# Exploring a nanobody interface on a TIM barrel protein

The starting design is a nanobody that rests all three CDR loops, and a little framework, against a xylose isomerase-like TIM barrel domain-containing protein from Bacillota.

Target sequence: MAGKLHIPVLNMHLSQGVYFTLPHRRVYLFEEYLQQYLRSIRLFRDKCEKMVGTGDVRICVENSSGYTAFQRQALAILLESPVFGLTFDIGHNHCIGGRDEALILEHGDRLCHFHFHDALPGKDHLPLGTGEIDLQKYLRLASQTDSRIVLETKTIDGLRRSARWINASV

Starting nanobody: QVQLQESGGGLVQAGGSLRLSCAGSGRTFGIDYMAWFRQAPGKEREFVSSIRVIDGDTVYRDSVKGRFTIARDNAANAVYLQMNSLKPEDTAVYYCAAKGEDSDYDYWGQGTQVTVSS

Co-folded model of the target and the binder:
């Protein structure tokens, strides 16, 4: 039995945090105080690992508007614990030009599941088959990583269309 | 509460250049991306380019790569679109838009007309 497909998954995002606007630039606290941020990430990781213990729960980090440099460092820290894994949202990735994909697939053994929705540049949450994502590519990747697929659309009709597309394609 | 106003549109011959500007005013908390979209008569609005506020990361529609450049003035909370080597198919109303970290593009300008004659 594939453990990833049956393990309870808690999904989370990393935030860019708060910022101040100066006359000539924004200052993001996580970037400006990187070491304090990373220390907090380590404390969070250690607390989560202790809380999960030997339990069958995985905490998966989902890409959203693109990982920043400090978020990539935070992600590396979280993944040092087997409690943490990844969610790959293919629609989010498409809307930022595919920039998260290489990092996520580098850690393919840590993928918990894929969030599937179709997208066009600047517009996601489309029913499968109505956007421009190479969906067959990601179906193969999900199979190769033994990952769960979660359908994400905004309407009941969009969800039904997406489910039909999936059934016809597997 | 973000208010966006485009300017710089006009009539230009094919091969020419234009620079669009989008000035943002009001509260800008939570804005993650600023972007340009365009809409030709009888067609759906389409993405042109975006720039991420935190680090300046850019995305371009394939048909404009190498011809258009998006840039942001951090101090002015403004975004620009430099359009070079313009073609008649670039004719459209161009809209400035903005979105938050985990949201759709919810803030839109009124648009500025770009017309490219052959």
């Amino acid at each position: 039995m594939a453990g990833k497909l049956h393990i309870p998954v808690l999904n989370m995002h990393l935030s860019q945090g708060v910022y101040f606007t100066l006359p000539h630039r924004r200052v993001y606290l996580f970037e400006e105080y990187l070491q304090q941020y990373l220390r907090s990430i380590r404390l969070f990781r250690d607390k989560c690992e202790k809380m999960v213990g030997t339990g069958d729960v995985r905490i998966c980090v989902e890409n959203s508007s693109g990982y920043t440099a400090f978020q990539r460092q935070a992600l590396a820290i979280l993944l040092e614990s087997p409690v943490f894994g990844l969610t790959f949202d293919i629609g989010h990735n498409h809307c930022i030009g595919g920039r998260d994909e290489a990092l996520i697939l580098e850690h393919g053994d840590r993928l918990c599941h894929f969030h599937f929705h179709d997208a066009l540049p600047g517009k996601d949450h489309l029913p499968l088959g109505t956007g421009e994502i190479d969906l067959q590519k990601y179906l193969r990747l999900a199979s190769q990583t033994d990952s769960r697929i979660v359908l994400e659309t905004k309407t009941i009709d969009g969800l039904r269309r997406s489910a039909r597309w999936i059934n016809a394609s597997v | 509460q973000v208010q966006l106003q485009e300017s710089g549109g006009g009539l230009v011959q094919a091969g020419g250049s234009l620079r669009l500007s989008c000035a943002g005013s009001g509260r800008t908390f939570g804005i993650d991306y600023m972007a340009w979209f365009r809409q030709a008569p009888g067609k759906e609005r389409e993405f042109v380019s975006s720039i991420r506020v935190i680090d300046g990361d850019t995305v371009y529609r394939d048909s404009v790569k190498g011809r258009f450049t998006i840039a942001r003035d951090n101090a002015a909370n403004a975004v620009y679109l430099q359009m070079n080597s313009l073609k008649p198919e670039d004719t459209a109303v161009y809209y400035c838009a903005a979105k938050g970290e985990d949201s759709d593009y919810d803030y839109w300008g009124q648009g500025t007309q770009v017309t490219v004659s052959s």

Numbering runs sequentially along each chain, without an antibody scheme. CDR1 hydrogen-bonds through its backbone to target strand residues Y19 and R26. CDR2 spans a surface from target Y28 and F70 to R99, while CDR3 reaches target Q16 and K154.

Nothing here is measured: every structure and outcome is a computer prediction. Each mutant is compared with the template, the best design so far.

## 1. R52E/Y105F

Binder R52 hydrogen-bonds to the backbone of target S65 and G66, and binder Y105 grazes target G122. What happens with glutamate and phenylalanine in their places?

Computed binding goes down sharply, and no reliable pose emerges. Glutamate cannot donate hydrogen bonds as arginine does, a plausible cause, though the two replacements are not separated.

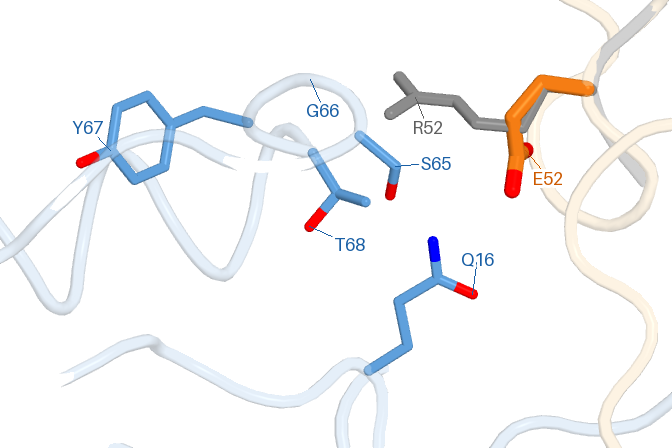
R52E laid onto the template's pose near target Q16, S65 and G66, with the old side chain gray, the new one orange and target residues blue. The close-ups each come from a single predicted structure, whose polar contacts are dashed; the text follows the consensus of the predictions, so the two can differ.

## 2. F29Y/R52S

What if binder F29, which lies against target Y19, gains a hydroxyl while serine replaces R52, the partner of target S65 and G66?

The mutant ranks far worse and cannot be placed with confidence. Serine may be too short to reach the target backbone, although either replacement could contribute.

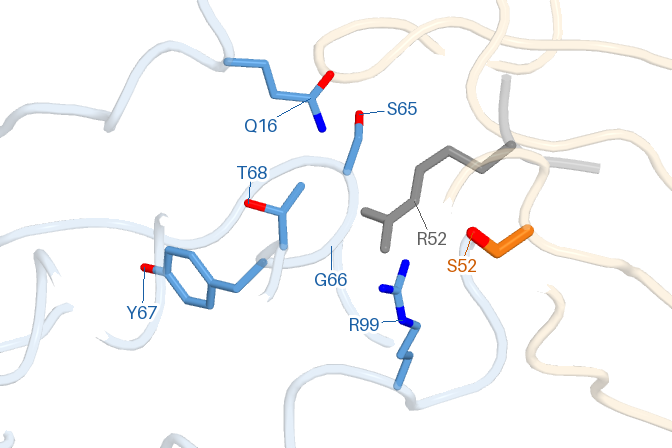
R52S with target S65, G66 and R99.

## 3. F29Y/G30L

Binder F29 and G30 meet target Y19 through packing and a backbone hydrogen bond, respectively. How do tyrosine and leucine fare here?

The pair is predicted to be neutral, so the template stays. Y29 now makes the backbone bond and L30 only brushes target Y19, while binder Y33 switches its hydrogen bond from target S65 to Q16. These exchanges may roughly cancel.

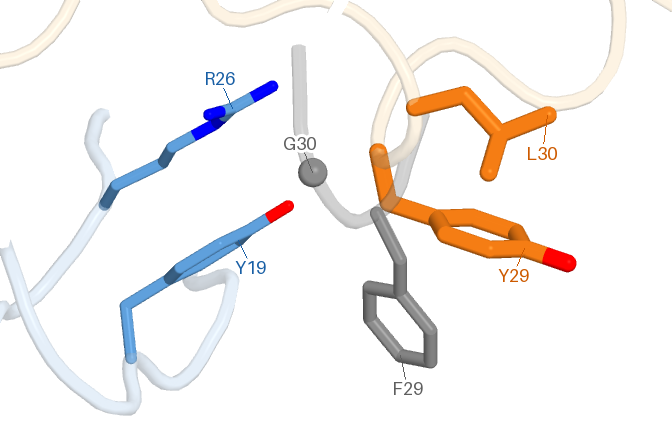
F29Y/G30L beside target Y19.

## 4. D32L/R52D

Binder D32 hydrogen-bonds to target Q16 and S65, near the backbone held by binder R52. What follows when they become leucine and aspartate, respectively?

This combination is predicted to be strongly deleterious. No dependable pose remains, perhaps because two sets of polar contacts are removed together.

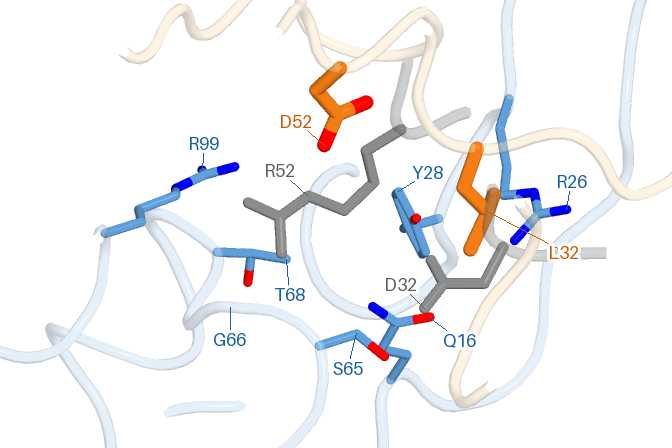
D32L/R52D among target Q16, S65 and G66.

## 5. F29S/V53Y

Binder F29 leans on target Y19, and binder V53 on target R26. What comes of shrinking the first to serine and enlarging the second to tyrosine?

Computed binding goes up, and this mutant becomes the template. S29 hardly reaches target Y19, while Y53 keeps the contact with target R26. Binder Y33 and E101 gain hydrogen bonds to target Q16 and S15, respectively. Target R26 loses its bond to binder T28, but also its proximity to the like-charged binder R72. An aromatic ring may suit arginine's flat charged group, though neither replacement is tested alone.

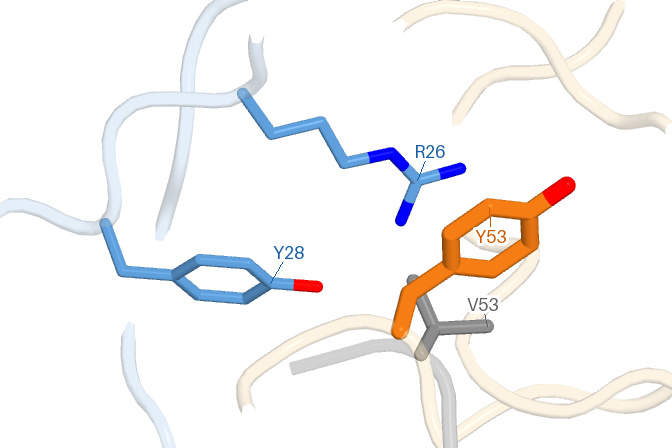
V53Y beside target R26 and Y28.

## 6. G30V/D104R

Binder G30 bonds through its backbone to target Y19, and binder D104 forms a salt bridge with target K154. How does the template respond to valine and arginine?

The mutant ranks much worse. V30 retains the backbone bond, but R104 finds no lasting partner. Putting a positive charge near the target lysine is the likelier cause, since position 30 accepts leucine in mutant 3, but valine's share is unknown.

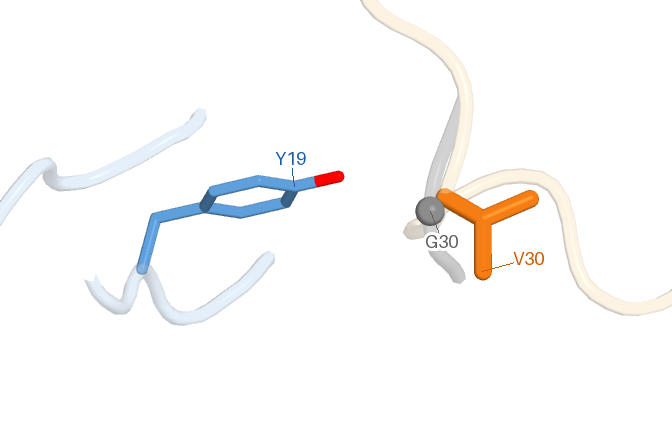
G30V next to target Y19.

## 7. R52N

Binder R52 holds the backbone of target S65 and G66, but also sits near the positive target R99. What does uncharged asparagine do here?

It is predicted to impair binding severely, leaving no trustworthy pose. Arginine's reach and hydrogen bonds apparently outweigh any repulsion.

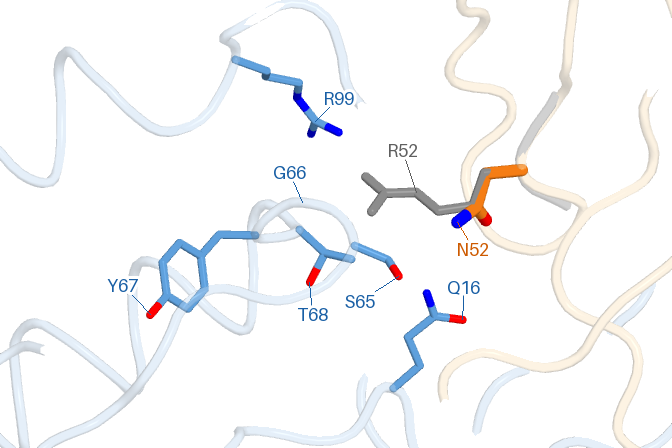
R52N laid onto the template's pose, with target S65, G66 and R99.

## 8. S103D

Binder S103 has no persistent contact with the target. Does aspartate change anything?

Computed binding is essentially unchanged, and the replacement is not kept. D103 also lacks a steady partner, which probably explains why its charge matters little.

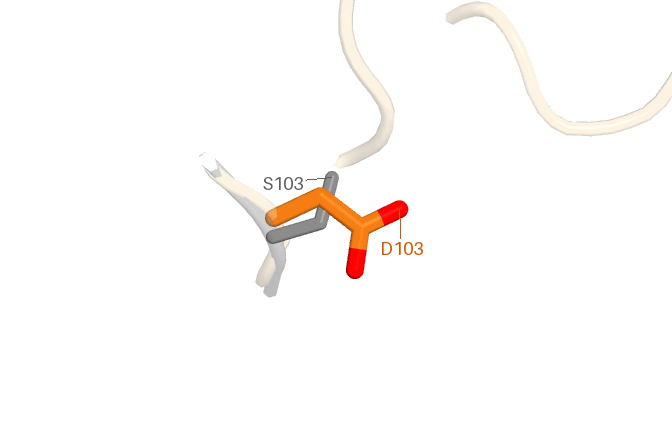
S103D, with no target residue close enough to draw.

## 9. Y33R

Binder Y33 hydrogen-bonds to target Q16 and rests on target S65. How does arginine compare?

It is predicted to be beneficial and joins the template. R33 only skims target S65 and I96, so its own contacts do not explain the gain. Binder T28 and D32 pick up hydrogen bonds to target R26 and Q16, respectively, while binder E101 lets go of target S15. The benefit may be indirect.

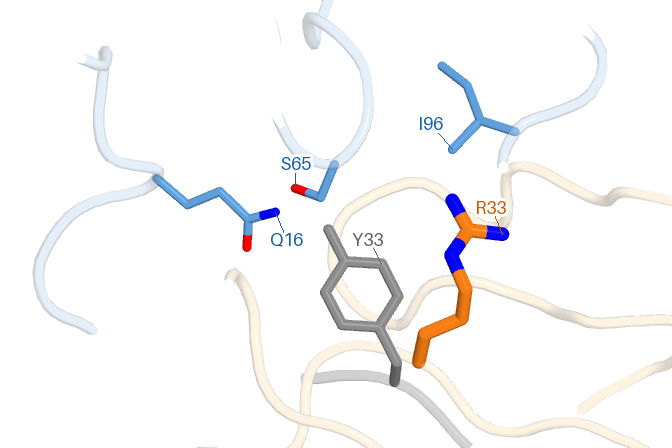
Y33R near target Q16, S65 and I96.

## 10. D32L

In this template, binder D32 hydrogen-bonds to target Q16. What is the effect of leucine alone?

Computed binding drops steeply. L32 scarcely meets target Q16, and binder E101 loses both its hydrogen bond and its packing there. New contacts elsewhere apparently cannot make up for a nonpolar side chain in this polar network.

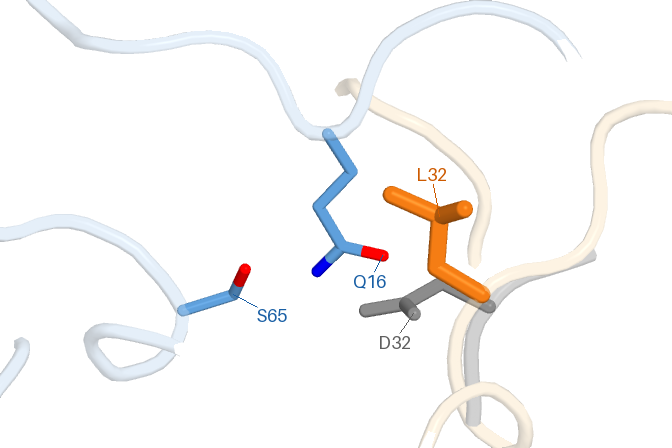
D32L with target Q16 and S65.

## 11. S29T/D55F

Binder S29 and D55 make only glancing contact with target Y19 and T68, respectively. What do threonine and phenylalanine bring?

Together they rank far worse, with no convincing pose. The old contacts do not explain this. Position 29 accepts several other side chains, so added bulk or lost charge at 55 is the more likely cause, though unproven.

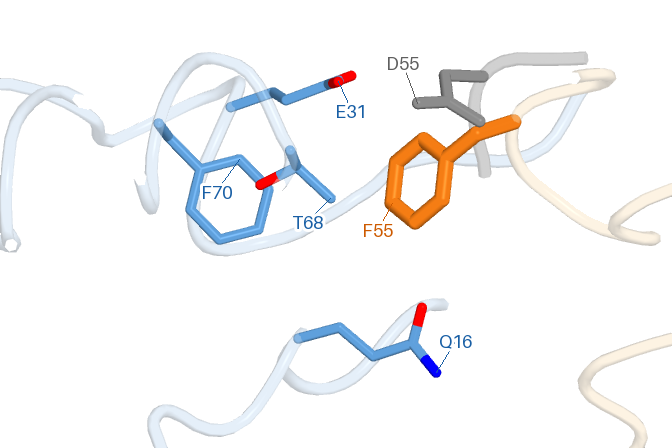
D55F near target E31, T68 and F70.

## 12. I54T

Binder I54 nestles among target Q16, Y28, T68 and F70. What happens with the smaller, polar threonine?

The replacement is predicted to be highly deleterious. T54 hydrogen-bonds to target Q16 but keeps its packing only against target Y28. The new bond seems a poor trade for filling this partly aromatic patch.

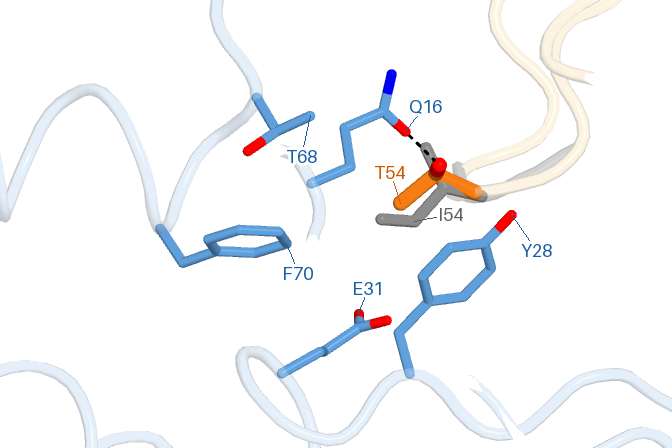
I54T among target Q16, Y28, T68 and F70.

## 13. I54V/Y105Q

What if binder I54, on that same patch, becomes valine, while binder Y105, at the edge of target G122, becomes glutamine?

Computed binding falls a long way. The nanobody adopts a different pose, in which neither new residue holds a steady contact. Even one carbon fewer may loosen the fit at 54, but Y105Q could also be responsible.

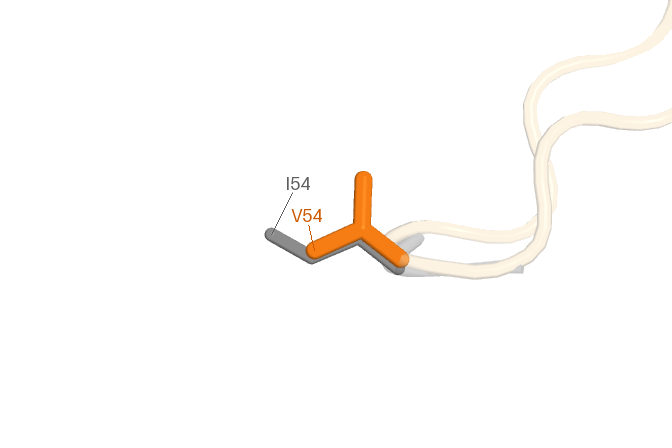
I54V with the old binder laid onto the new pose and no target residue near enough to draw.

## 14. I54R

Binder I54 contacts both polar and aromatic target residues, including Q16, Y28 and F70. How does a long, charged arginine fare among them?

It ranks far below the template. Yet R54 packs against all three, hydrogen-bonds to target Q16 and forms a salt bridge with target E31. Binder D32 loses its bond to target Q16. That loss, or the cost of partly burying a charge, may outweigh the new contacts.

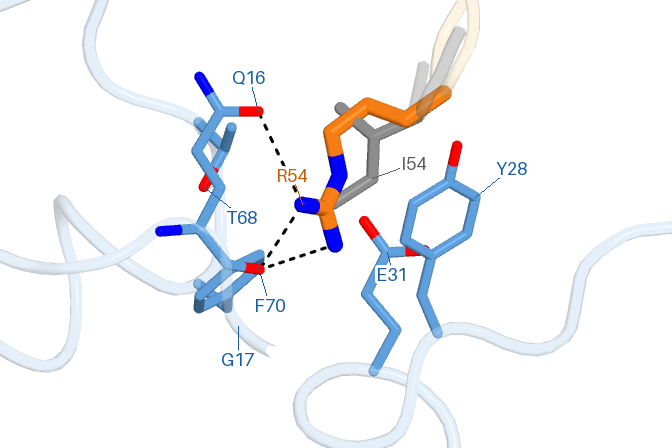
I54R with target Q16, Y28, E31 and F70.

## 15. I31F/V59I

Binder I31 makes a backbone hydrogen bond to target R26, and binder V59 sits against target I96. What results from enlarging both?

The predicted effect is neutral, and the template is retained. F31 and I59 preserve those contacts, suggesting that a backbone bond and a simple hydrophobic contact can accommodate some extra bulk.

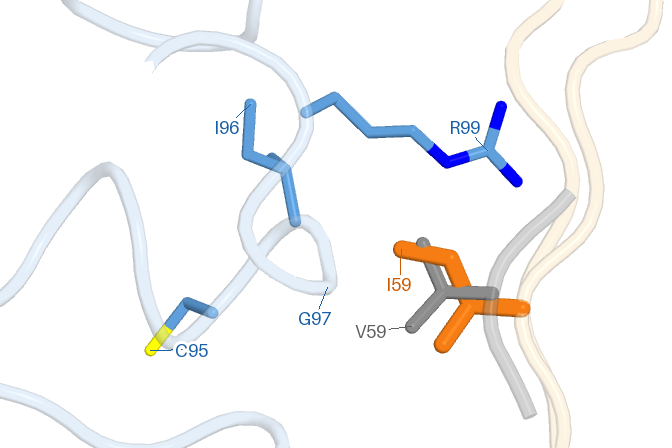
V59I beside target I96 and R99.

## 16. R52D

Binder R52 still bonds to the backbone of target S65 and G66. What does aspartate do on its own?

It is predicted to impair binding greatly, and the nanobody has no reliable placement. Like asparagine, it probably lacks the reach, and its carboxylate cannot donate hydrogen bonds to backbone carbonyls.

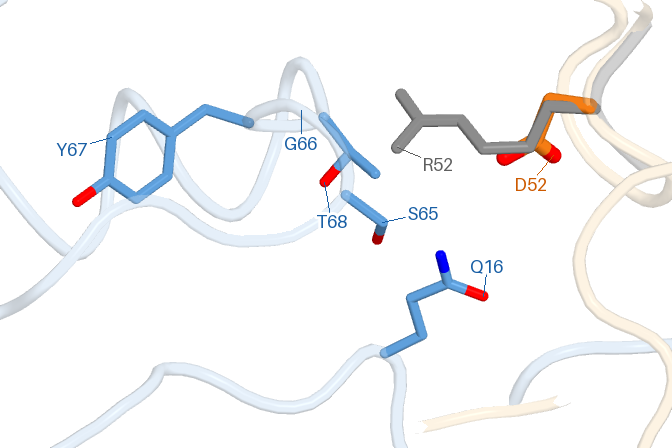
R52D laid onto the template's pose, near target S65, G66 and Y67.

## What the target wants

The best design is mutant 9, carrying F29S/Y33R/V53Y. It ranks far better than the start, with a confidently predicted interface.

Final nanobody: QVQLQESGGGLVQAGGSLRLSCAGSGRTSGIDRMAWFRQAPGKEREFVSSIRYIDGDTVYRDSVKGRFTIARDNAANAVYLQMNSLKPEDTAVYYCAAKGEDSDYDYWGQGTQVTVSS

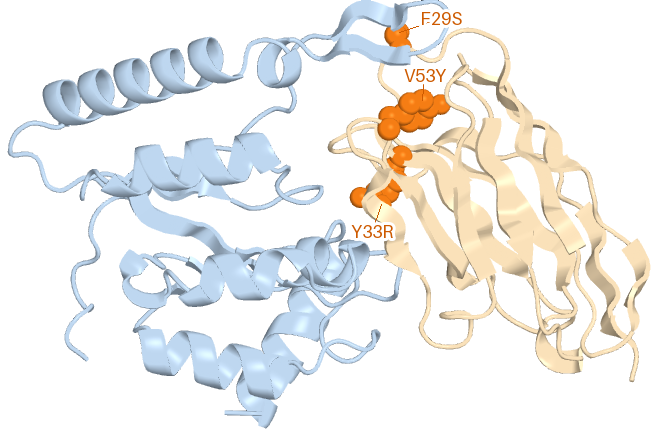
The final complex, with the target pale blue, the binder pale orange and the side chains of F29S/Y33R/V53Y as orange spheres.

The predictions favor three binder side chains most clearly: a long hydrogen-bond donor, R52, for the backbone of target S65 and G66; hydrophobic I54 for the patch around target Y28 and F70; and polar D32 for target Q16. Keeping binder D104 acidic opposite target K154 also looks advisable, though that evidence comes from a double mutant.

Binder CDR1 backbone bonds to target Y19 and R26 persist in the final model. So do two untested contacts: binder D57 with target R99, and binder F47 with target P121 and G122.

The predicted gains lie beside the essential contacts, with arginine at binder position 33, and serine at 29 together with tyrosine at 53. The predictions disfavor short or acidic side chains at 52, threonine or arginine at 54, and leucine at 32, even when a replacement brings new contacts.